# Nanobody variants against MntR

The starting design is a 123-residue nanobody (VHH) that sets all three of its CDR loops against a helical surface of MntR, a transcriptional regulator from Pseudomonadota. Every structure and binding effect described here is computed rather than measured.

Target sequence: MTKNEEVLSSNLACFKKKTNNLQGFIQVRAAHRRELIDDYIELIADLIQERGEARQVDLALRLGVTQPTVAKMLKKLIASSLIKHKRYCGVSLTKQGRQLAYENHIRHKIVKTFLIDLGINKKIAQRDAEGIEHHVSNETLLAFIQFSKRFNK

Starting nanobody: EVQLVESGGGVVQPGGSLRLSCAASTFDLEFFALYWYRQAAGIERELIASIKNEDDIKYVDSVKGRFTISRDNSENTMYLQMNSLRAEDTGLYYCAAQLAVFTSRYGPTPKYWGQGTLVTVSS

Modelled complex:
């Protein structure tokens, strides 16, 4: 990289004194990782409910990714004790995985309800809630709940 | 501010029953894990029952089979049905709540508390 292409680096030097900006970038990256994990856990739960099993090939189809990509993530989820192996390249949720799936369902419902209460169309609120729910703090989720309660009073 | 209000306490004879209620006006209890605690005189407050969802209800051994925790989301109310009451059940009963997304098995003491309702079991 040349010094001329480091104009962005000079602008980043202006951000060095703002620890809030660095914390914001770190939080966004962490939220993206949590979002991917949550997507897998939710889909595994959905497939088990629909078909009695969740298989690698079905996950790849639903997520629009390759089976090696799914296999890599499943290894991480097993190492994190969120899922475990089943026969025929299948997986199941552990108790911890089911708890995470339940927490994700609640998080989604809080955000979607808030968006609907703001007047957002139900279909759009569903989509936007999925994009938002992993990027808000616990304090914000509580505020959404309290707003929705007051609004529907 | 979250407000939880207990009701249904009173004086009852041993072997009797009481039903405690816990209502909230500032948020929907559906989104919360819910708890009953009790505190006898001179003793630390103890968790006696919890409900996170219909598949995750827990009791301490001293109340199992006698007490039933439940909730009615349409009434925005949690209940504690207490049967076969004993003198040692005397105390202040508190409802408590924690946002469900933070009720991990490592969870701290619940964040939101009622003011308590007194239950006295005496002959």
């Amino acid at each position: 990289m040349t010094k001329n292409e480091e104009v962005l680096s000079s602008n980043l030097a202006c951000f060095k004194k703002k620890t809030n900006n660095l914390q914001g970038f770190i939080q966004v990256r962490a939220a993206h990782r949590r979002e991917l994990i949550d997507d897998y856990i939710e889909l595994i739960a959905d497939l088990i409910q629909e078909r009695g099993e969740a298989r690698q090939v079905d996950l790849a189809l639903r997520l629009g990714v390759t089976q090696p990509t799914v296999a890599k993530m499943l290894k991480k989820l097993i190492a994190s004790s969120l899922i475990k192996h089943k026969r025929y390249c299948g997986v199941s949720l552990t108790k911890q995985g089911r708890q995470l799936a339940y927490e994700n369902h609640i998080r989604h419902k809080i955000v979607k309800t808030f968006l609907i209460d703001l007047g957002i169309n139900k279909k759009i609120a569903q989509r936007d809630a999925e994009g938002i729910e992993h990027h808000v703090s616990n304090e914000t989720l509580l505020a959404f709940i309290q707003f929705s309660k007051r609004f529907n009073k | 501010e979250v407000q939880l209000v207990e009701s249904g306490g009173g004086v009852v004879q041993p072997g009797g029953s009481l039903r405690l209620s816990c209502a909230a006006s500032t948020f929907d209890l559906e989104f919360f894990a819910l708890y009953w605690y009790r505190q006898a005189a001179g003793i630390e407050r103890e968790l006696i029952a919890s409900i996170k969802n219909e598949d995750d209800i827990k009791y301490v051994d001293s109340v199992k089979g006698r007490f039933t925790i439940s909730r009615d989301n349409s009434e925005n109310t949690m209940y504690l049905q207490m049967n076969s009451l004993r003198a040692e059940d005397t105390g202040l009963y508190y409802c408590a709540a924690q946002l469900a997304v933070f009720t991990s098995r490592y969870g701290p003491t619940p964040k939101y508390w009622g003011q308590g309702t007194l239950v006295t079991v005496s002959s």

Residues are numbered sequentially along each chain, not by an antibody scheme.

In CDR1, Phe31 and Phe32 cover a largely hydrophobic target patch made of Ile106, Lys109, Ile110, Leu142 and Ile145. Beside them, Asp28 and Glu30 form salt bridges with target Lys149 and Lys109, respectively. In CDR2, Lys52 and Asn53 meet target Tyr102, while Lys58 lies near the like charge of target Lys95. In CDR3, Ala100, Val101 and Phe102 together reach target Glu103, Ile106, Arg107 and Asn138.

Each variant adds one nanobody mutation to the running best, which begins as this design.

## 1. Phe31 to Lys

Q: Phe31 in CDR1 rests against target Ile106, Lys109, Ile110 and Ile145. Does predicted binding rise when it becomes Lys?

A: No, it falls, and the variant cannot be placed reliably on the target. The likely reason is that lysine brings a positive charge among three isoleucines and next to another lysine.

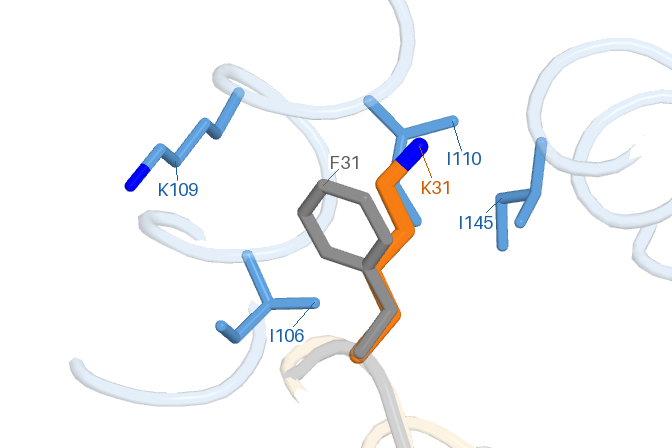
Phe31 to Lys, overlaid on the earlier pose, with the old side chain gray, the new one orange, and target Ile106, Lys109, Ile110 and Ile145 blue. Throughout, dashed lines are the polar contacts of just the one model drawn; the text follows the consensus of the predictions, so the two can differ.

## 2. Asn53 to Ser

Q: Asn53 in CDR2 leans on target Tyr102. If we introduce Ser, should we expect the binder to improve?

A: No, expect no meaningful change, so Asn stays. Serine still meets the tyrosine, which may be all this position needs here. Nanobody Leu99 gains contact with target Asn138, while nanobody Lys52 loses its backbone hydrogen bond with target Tyr102 and nanobody Val101 leaves target Glu103.

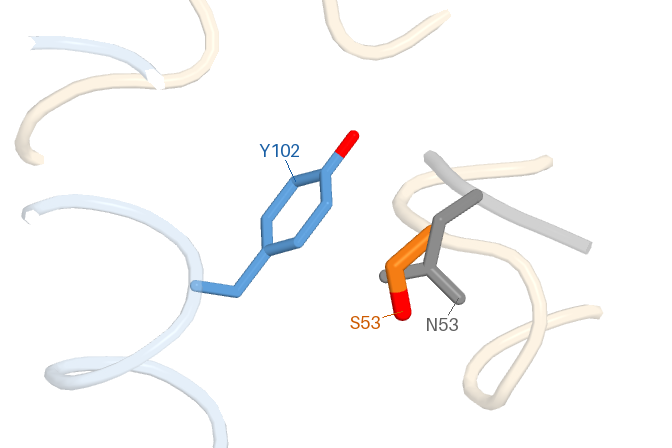
Asn53 to Ser, beside target Tyr102.

## 3. Thr26 to Asn

Q: Thr26 in CDR1 only grazes target Gln146 and Lys149. If it becomes Asn, does predicted binding suffer?

A: Yes, it suffers, and no dependable binding arrangement emerges. Threonine's faint contacts do not explain the loss.

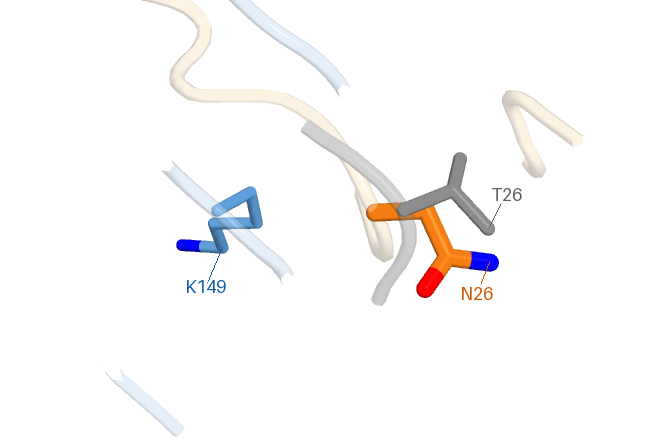
Thr26 to Asn, with target Lys149.

## 4. Phe31 to Met

Q: The Phe31 ring sits among target Ile106, Lys109, Ile110 and Ile145. Does modelled binding rise with Met in its place?

A: No, it falls, and the nanobody's placement becomes uncertain. Methionine is nonpolar but flexible, which suggests that hydrophobic character alone cannot replace a broad, rigid ring.

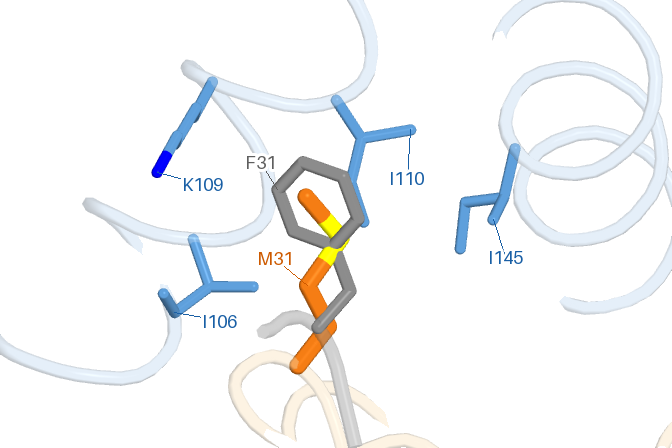
Phe31 to Met, with target Ile106, Lys109, Ile110 and Ile145.

## 5. Glu30 to Val

Q: Glu30 in CDR1 forms a salt bridge with target Lys109. Should we expect an improvement from Val?

A: No, expect a decline. The model finds no convincing fit to the target. Valine is short and uncharged, so the missing charge pair is the probable cause.

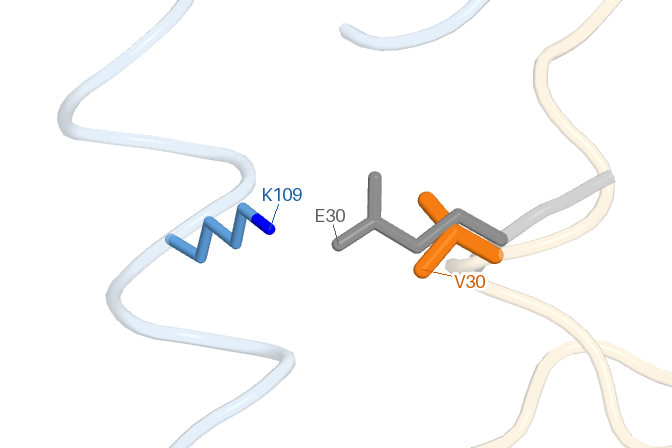
Glu30 to Val, with target Lys109.

## 6. Phe32 to Arg

Q: Phe32 in CDR1 covers target Leu142 and Ile145. If Arg replaces it, does computed binding suffer?

A: Yes, it suffers, leaving no trustworthy model of the complex. Those two aliphatic side chains probably offer little to offset the cost of drawing a charged group out of water.

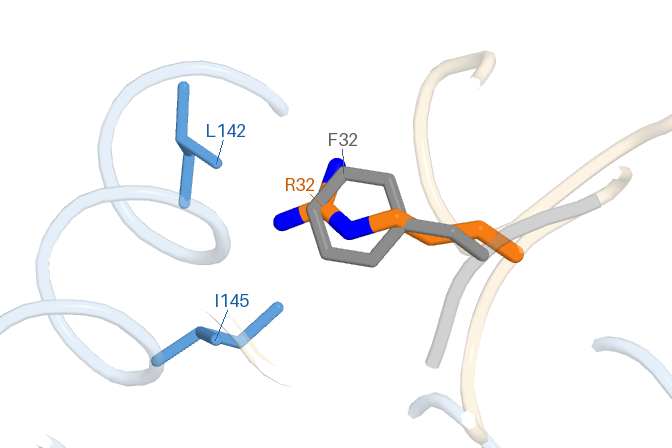
Phe32 to Arg, overlaid on the earlier pose, with target Leu142 and Ile145.

## 7. Phe31 to Ile

Q: Phe31 contacts target Lys109 and the three isoleucines around it. Does predicted binding rise after a mutation to Ile?

A: No, it falls, again without a reliable placement. Lys, Met and Ile all fare worse than Phe, so the patch seems to prefer the size and flat shape of the aromatic ring. The starting design remains the running best.

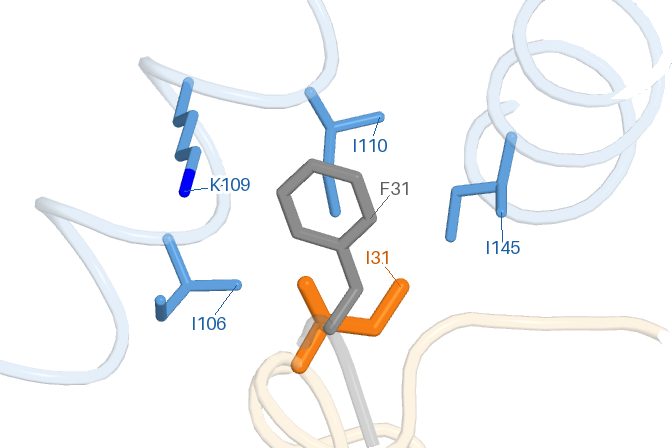
Phe31 to Ile, with target Ile106, Lys109, Ile110 and Ile145.

## 8. Tyr112 to Arg

Q: Tyr112 in CDR3 just brushes target Leu142. If we introduce Arg, should we expect a better binder?

A: Yes, improvement is expected, and this variant becomes the running best. Arg112 makes only light contact with target Leu142 and Gln146, but nanobody Leu99 now settles against target Asn138, Leu141 and Leu142. The benefit may therefore be indirect, through the way CDR3 sits.

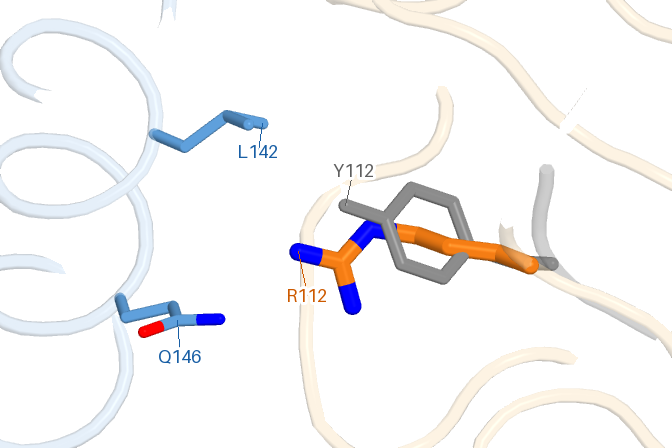
Tyr112 to Arg, with target Leu142 and Gln146.

## 9. Thr103 to Val

Q: Nanobody Thr103, in CDR3, has only marginal contact with target Glu103. If it becomes Val, does predicted binding suffer?

A: No, it improves, and Val103 joins Arg112 in the running best. Valine's own contact is just as marginal. However, nanobody Lys52 gains a hydrogen bond and packing with target Gln99, and a backbone hydrogen bond with target Glu103 passes from nanobody Phe102 to Ser104. Nanobody Leu99 loses touch with target Asn138. Exchanging a hydroxyl for a methyl plausibly adjusts the loop and helps other residues engage.

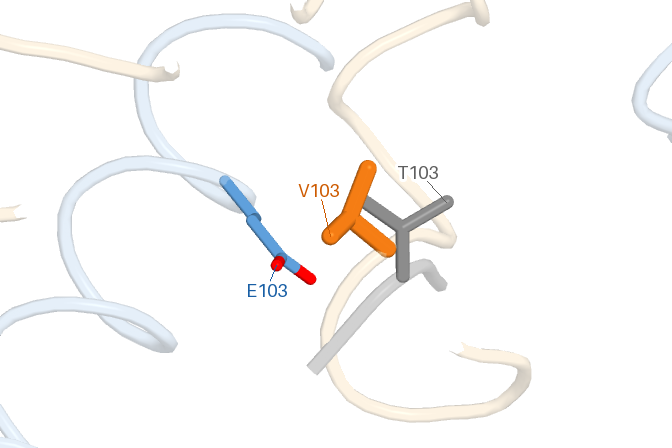
Thr103 to Val, with target Glu103.

## 10. Lys52 to Ile

Q: Lys52 in CDR2 now lies against three target residues, with a hydrogen bond to Gln99, a backbone hydrogen bond with Tyr102 and a salt bridge to Glu103. Does modelled binding rise with Ile here?

A: No, it falls. Isoleucine only skims target Gln99 and Tyr102, and nanobody Leu99 and Val101 both lose contact with target Leu141. A shorter, nonpolar side chain apparently cannot sustain this polar network.

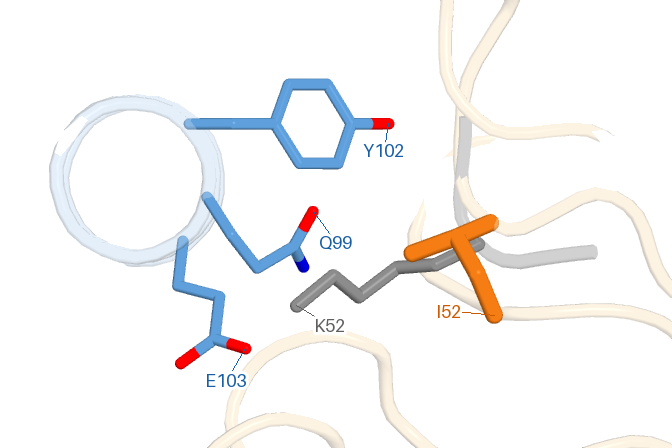
Lys52 to Ile, with target Gln99, Tyr102 and Glu103.

## 11. Asn53 to Ser

Q: In the current running best, Asn53 hydrogen-bonds to target Gln99 as well as leaning on Tyr102. Should we expect Ser to improve this design?

A: No, expect a large decline. Serine keeps the tyrosine contact but lacks the hydrogen bond, and nanobody Lys52 also lets go of target Gln99. A new salt bridge between nanobody Asp56 and target Lys95 does not compensate. The same mutation is neutral in variant 2, probably because Asn53 has no hydrogen bond to lose there.

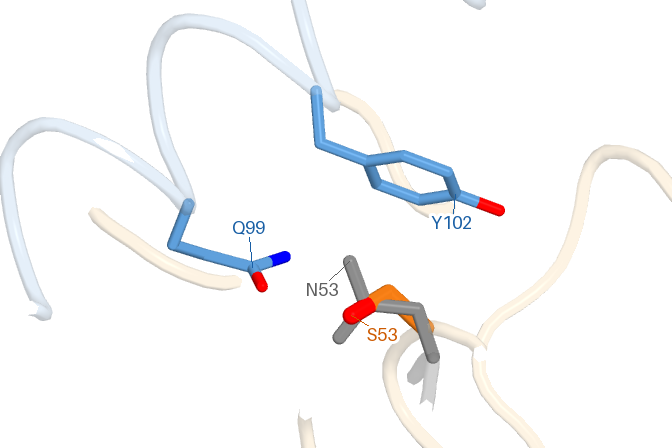
Asn53 to Ser, with target Gln99 and Tyr102.

## 12. Lys52 to Tyr

Q: Lys52 links to target Gln99, Tyr102 and Glu103. If Tyr takes its place, does computed binding suffer?

A: Yes, it suffers badly. Tyrosine hardly reaches target Gln99 and Tyr102, the salt bridge is gone, and nanobody Asn53 and Asp56 both lose their contacts with target Gln99. Taken with the Ile variant, this suggests that the site suits a flexible, positively charged side chain.

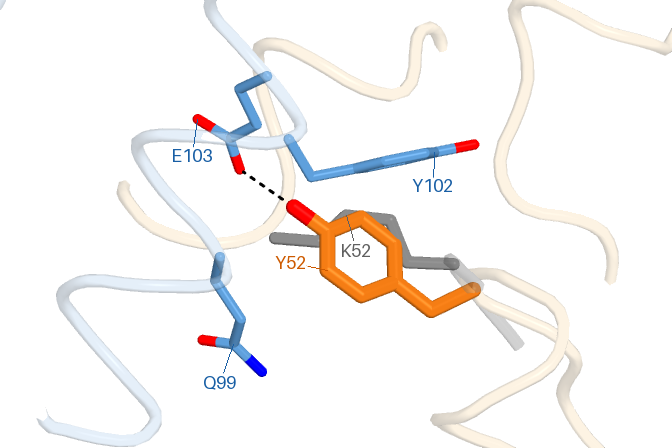
Lys52 to Tyr, with target Gln99, Tyr102 and Glu103.

## 13. Thr26 to Gly

Q: Thr26 sits at the rim, in faint contact with target Lys149. Does predicted binding rise when it becomes Gly?

A: No, it falls. Glycine has similarly faint contact with target Gln146 and Lys149, so the interface offers no clear explanation. A looser CDR1 backbone is one possibility.

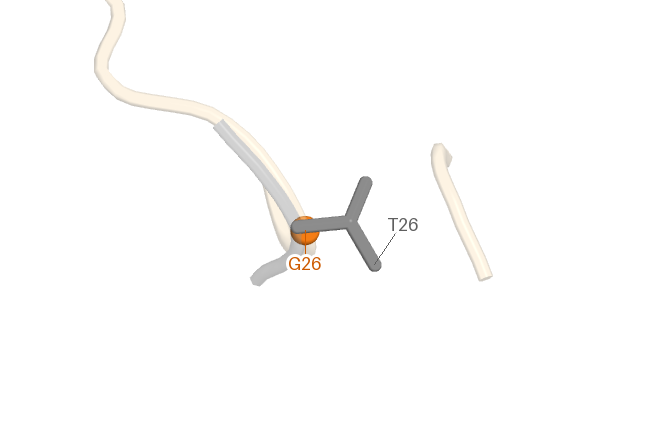
Thr26 to Gly, with no target residue close enough to draw.

## 14. Leu99 to Asn

Q: Leu99 in CDR3 nestles against target Leu141 and Leu142. If we introduce Asn, should we expect the binder to improve?

A: No, expect a steep decline, with no credible bound position. Asparagine is roughly similar in shape, but its polar amide is probably a poor partner for two leucines.

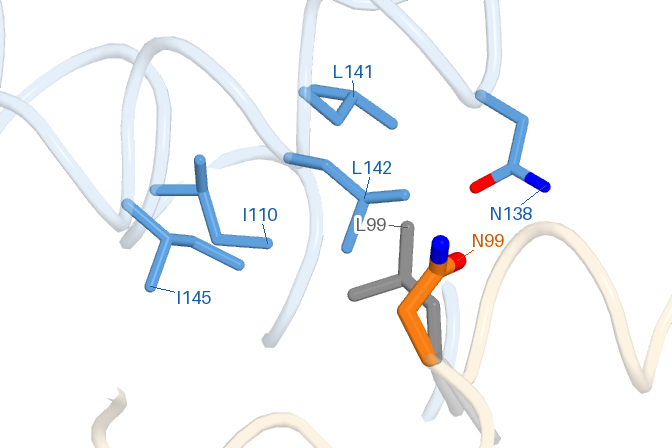
Leu99 to Asn, overlaid on the earlier pose, with target Ile110, Asn138, Leu141, Leu142 and Ile145.

## 15. Phe102 to Asp

Q: Nanobody Phe102, in CDR3, rests on target Asn138 and Leu141. If it becomes Asp, does modelled binding suffer?

A: No, it improves, and Asp102 is carried into the running best. It hydrogen-bonds to target Asn138, while nanobody Leu99 and Ala100 gain contact with target Asn138 and Ile106, respectively. The target's amide may be better served by a hydrogen-bond acceptor than by a ring. The gain comes even though nanobody Lys52 loses its hold on target Gln99 and its packing against Tyr102.

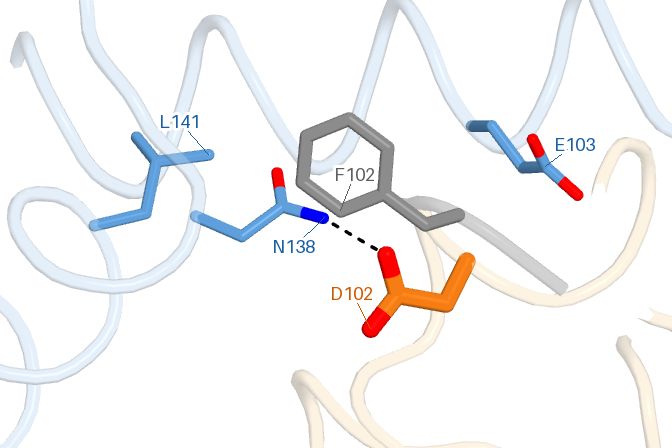
Phe102 to Asp, with target Glu103, Asn138 and Leu141.

## 16. Asp28 to Ser

Q: Asp28 in CDR1 forms a salt bridge with target Lys149. Does predicted binding rise after a change to Ser?

A: No, it stays about flat, and Asp is retained. Serine only grazes target Ile145 and Lys149. The lost salt bridge seems to contribute little, as is common for charge pairs exposed to water.

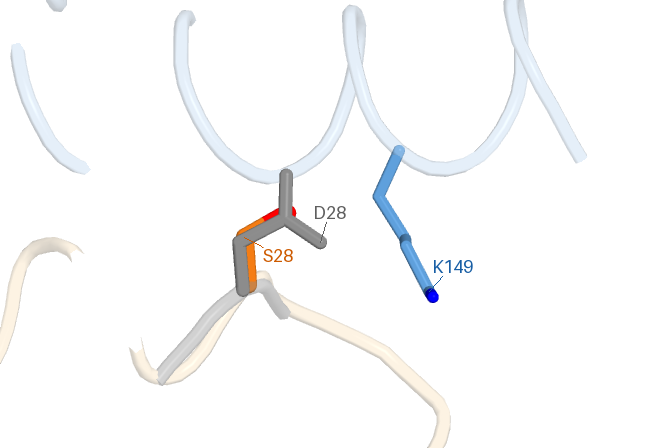
Asp28 to Ser, with target Lys149.

## 17. Thr26 to Arg

Q: Thr26 lightly touches target Gln146 and Lys149. Should we expect an improvement from Arg?

A: No, expect no meaningful change, so Thr stays. Arginine makes the same light contacts, and nanobody Arg71 gains a hydrogen bond to target Tyr102. Asn and Gly adopt unusual backbone angles more readily than Thr or Arg, so loop shape may be what matters here.

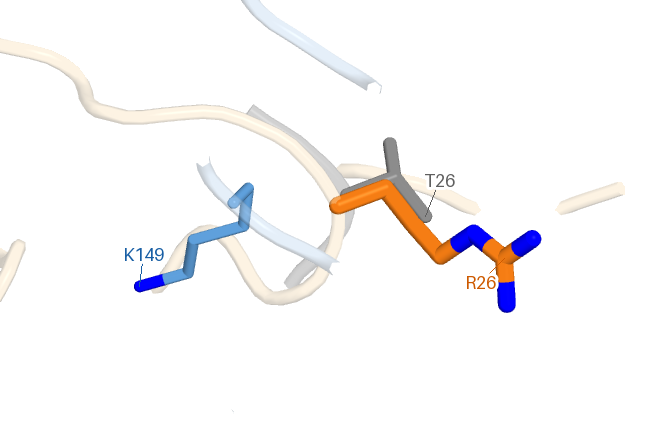
Thr26 to Arg, with target Lys149.

## The overall best design

The best design is variant 15, which carries Tyr112 to Arg, Thr103 to Val and Phe102 to Asp. It is predicted to be far better than the start, and its interface is modelled with moderate confidence.

Final nanobody: EVQLVESGGGVVQPGGSLRLSCAASTFDLEFFALYWYRQAAGIERELIASIKNEDDIKYVDSVKGRFTISRDNSENTMYLQMNSLRAEDTGLYYCAAQLAVDVSRYGPTPKRWGQGTLVTVSS

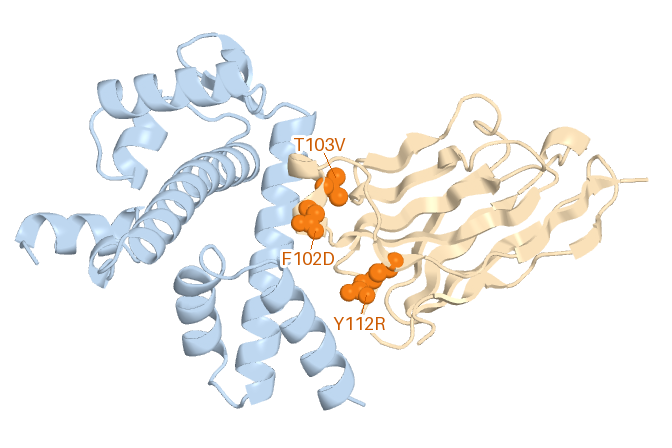
The final complex, with MntR pale blue, the nanobody pale orange, and the side chains that differ from the start as orange spheres.

## What MntR wants from a binder

The predictions favor a hydrophobic core. Nanobody Phe31 suits target Ile106, Ile110 and Ile145, while nanobody Phe32 and Leu99 cover the area around target Leu142.

Around that core, they favor matched polar partners: nanobody Glu30 for target Lys109, nanobody Asn53 for target Gln99, and nanobody Asp102 for target Asn138. Lys is preferred to Ile or Tyr at nanobody position 52, although it is not a main contact in the final model. In CDR3, Val103 and Arg112 seem to help mostly by positioning other residues, with Arg112 also resting on target Leu142 in the final design. Nanobody Asp28 appears replaceable.

On the nanobody, the predictions argue against positive charge at 31 or 32, Met or Ile in place of the ring at 31, a polar amide at 99, Val at 30, and Asn or Gly at 26. They also disfavor shortening Asn53 once it hydrogen-bonds to target Gln99.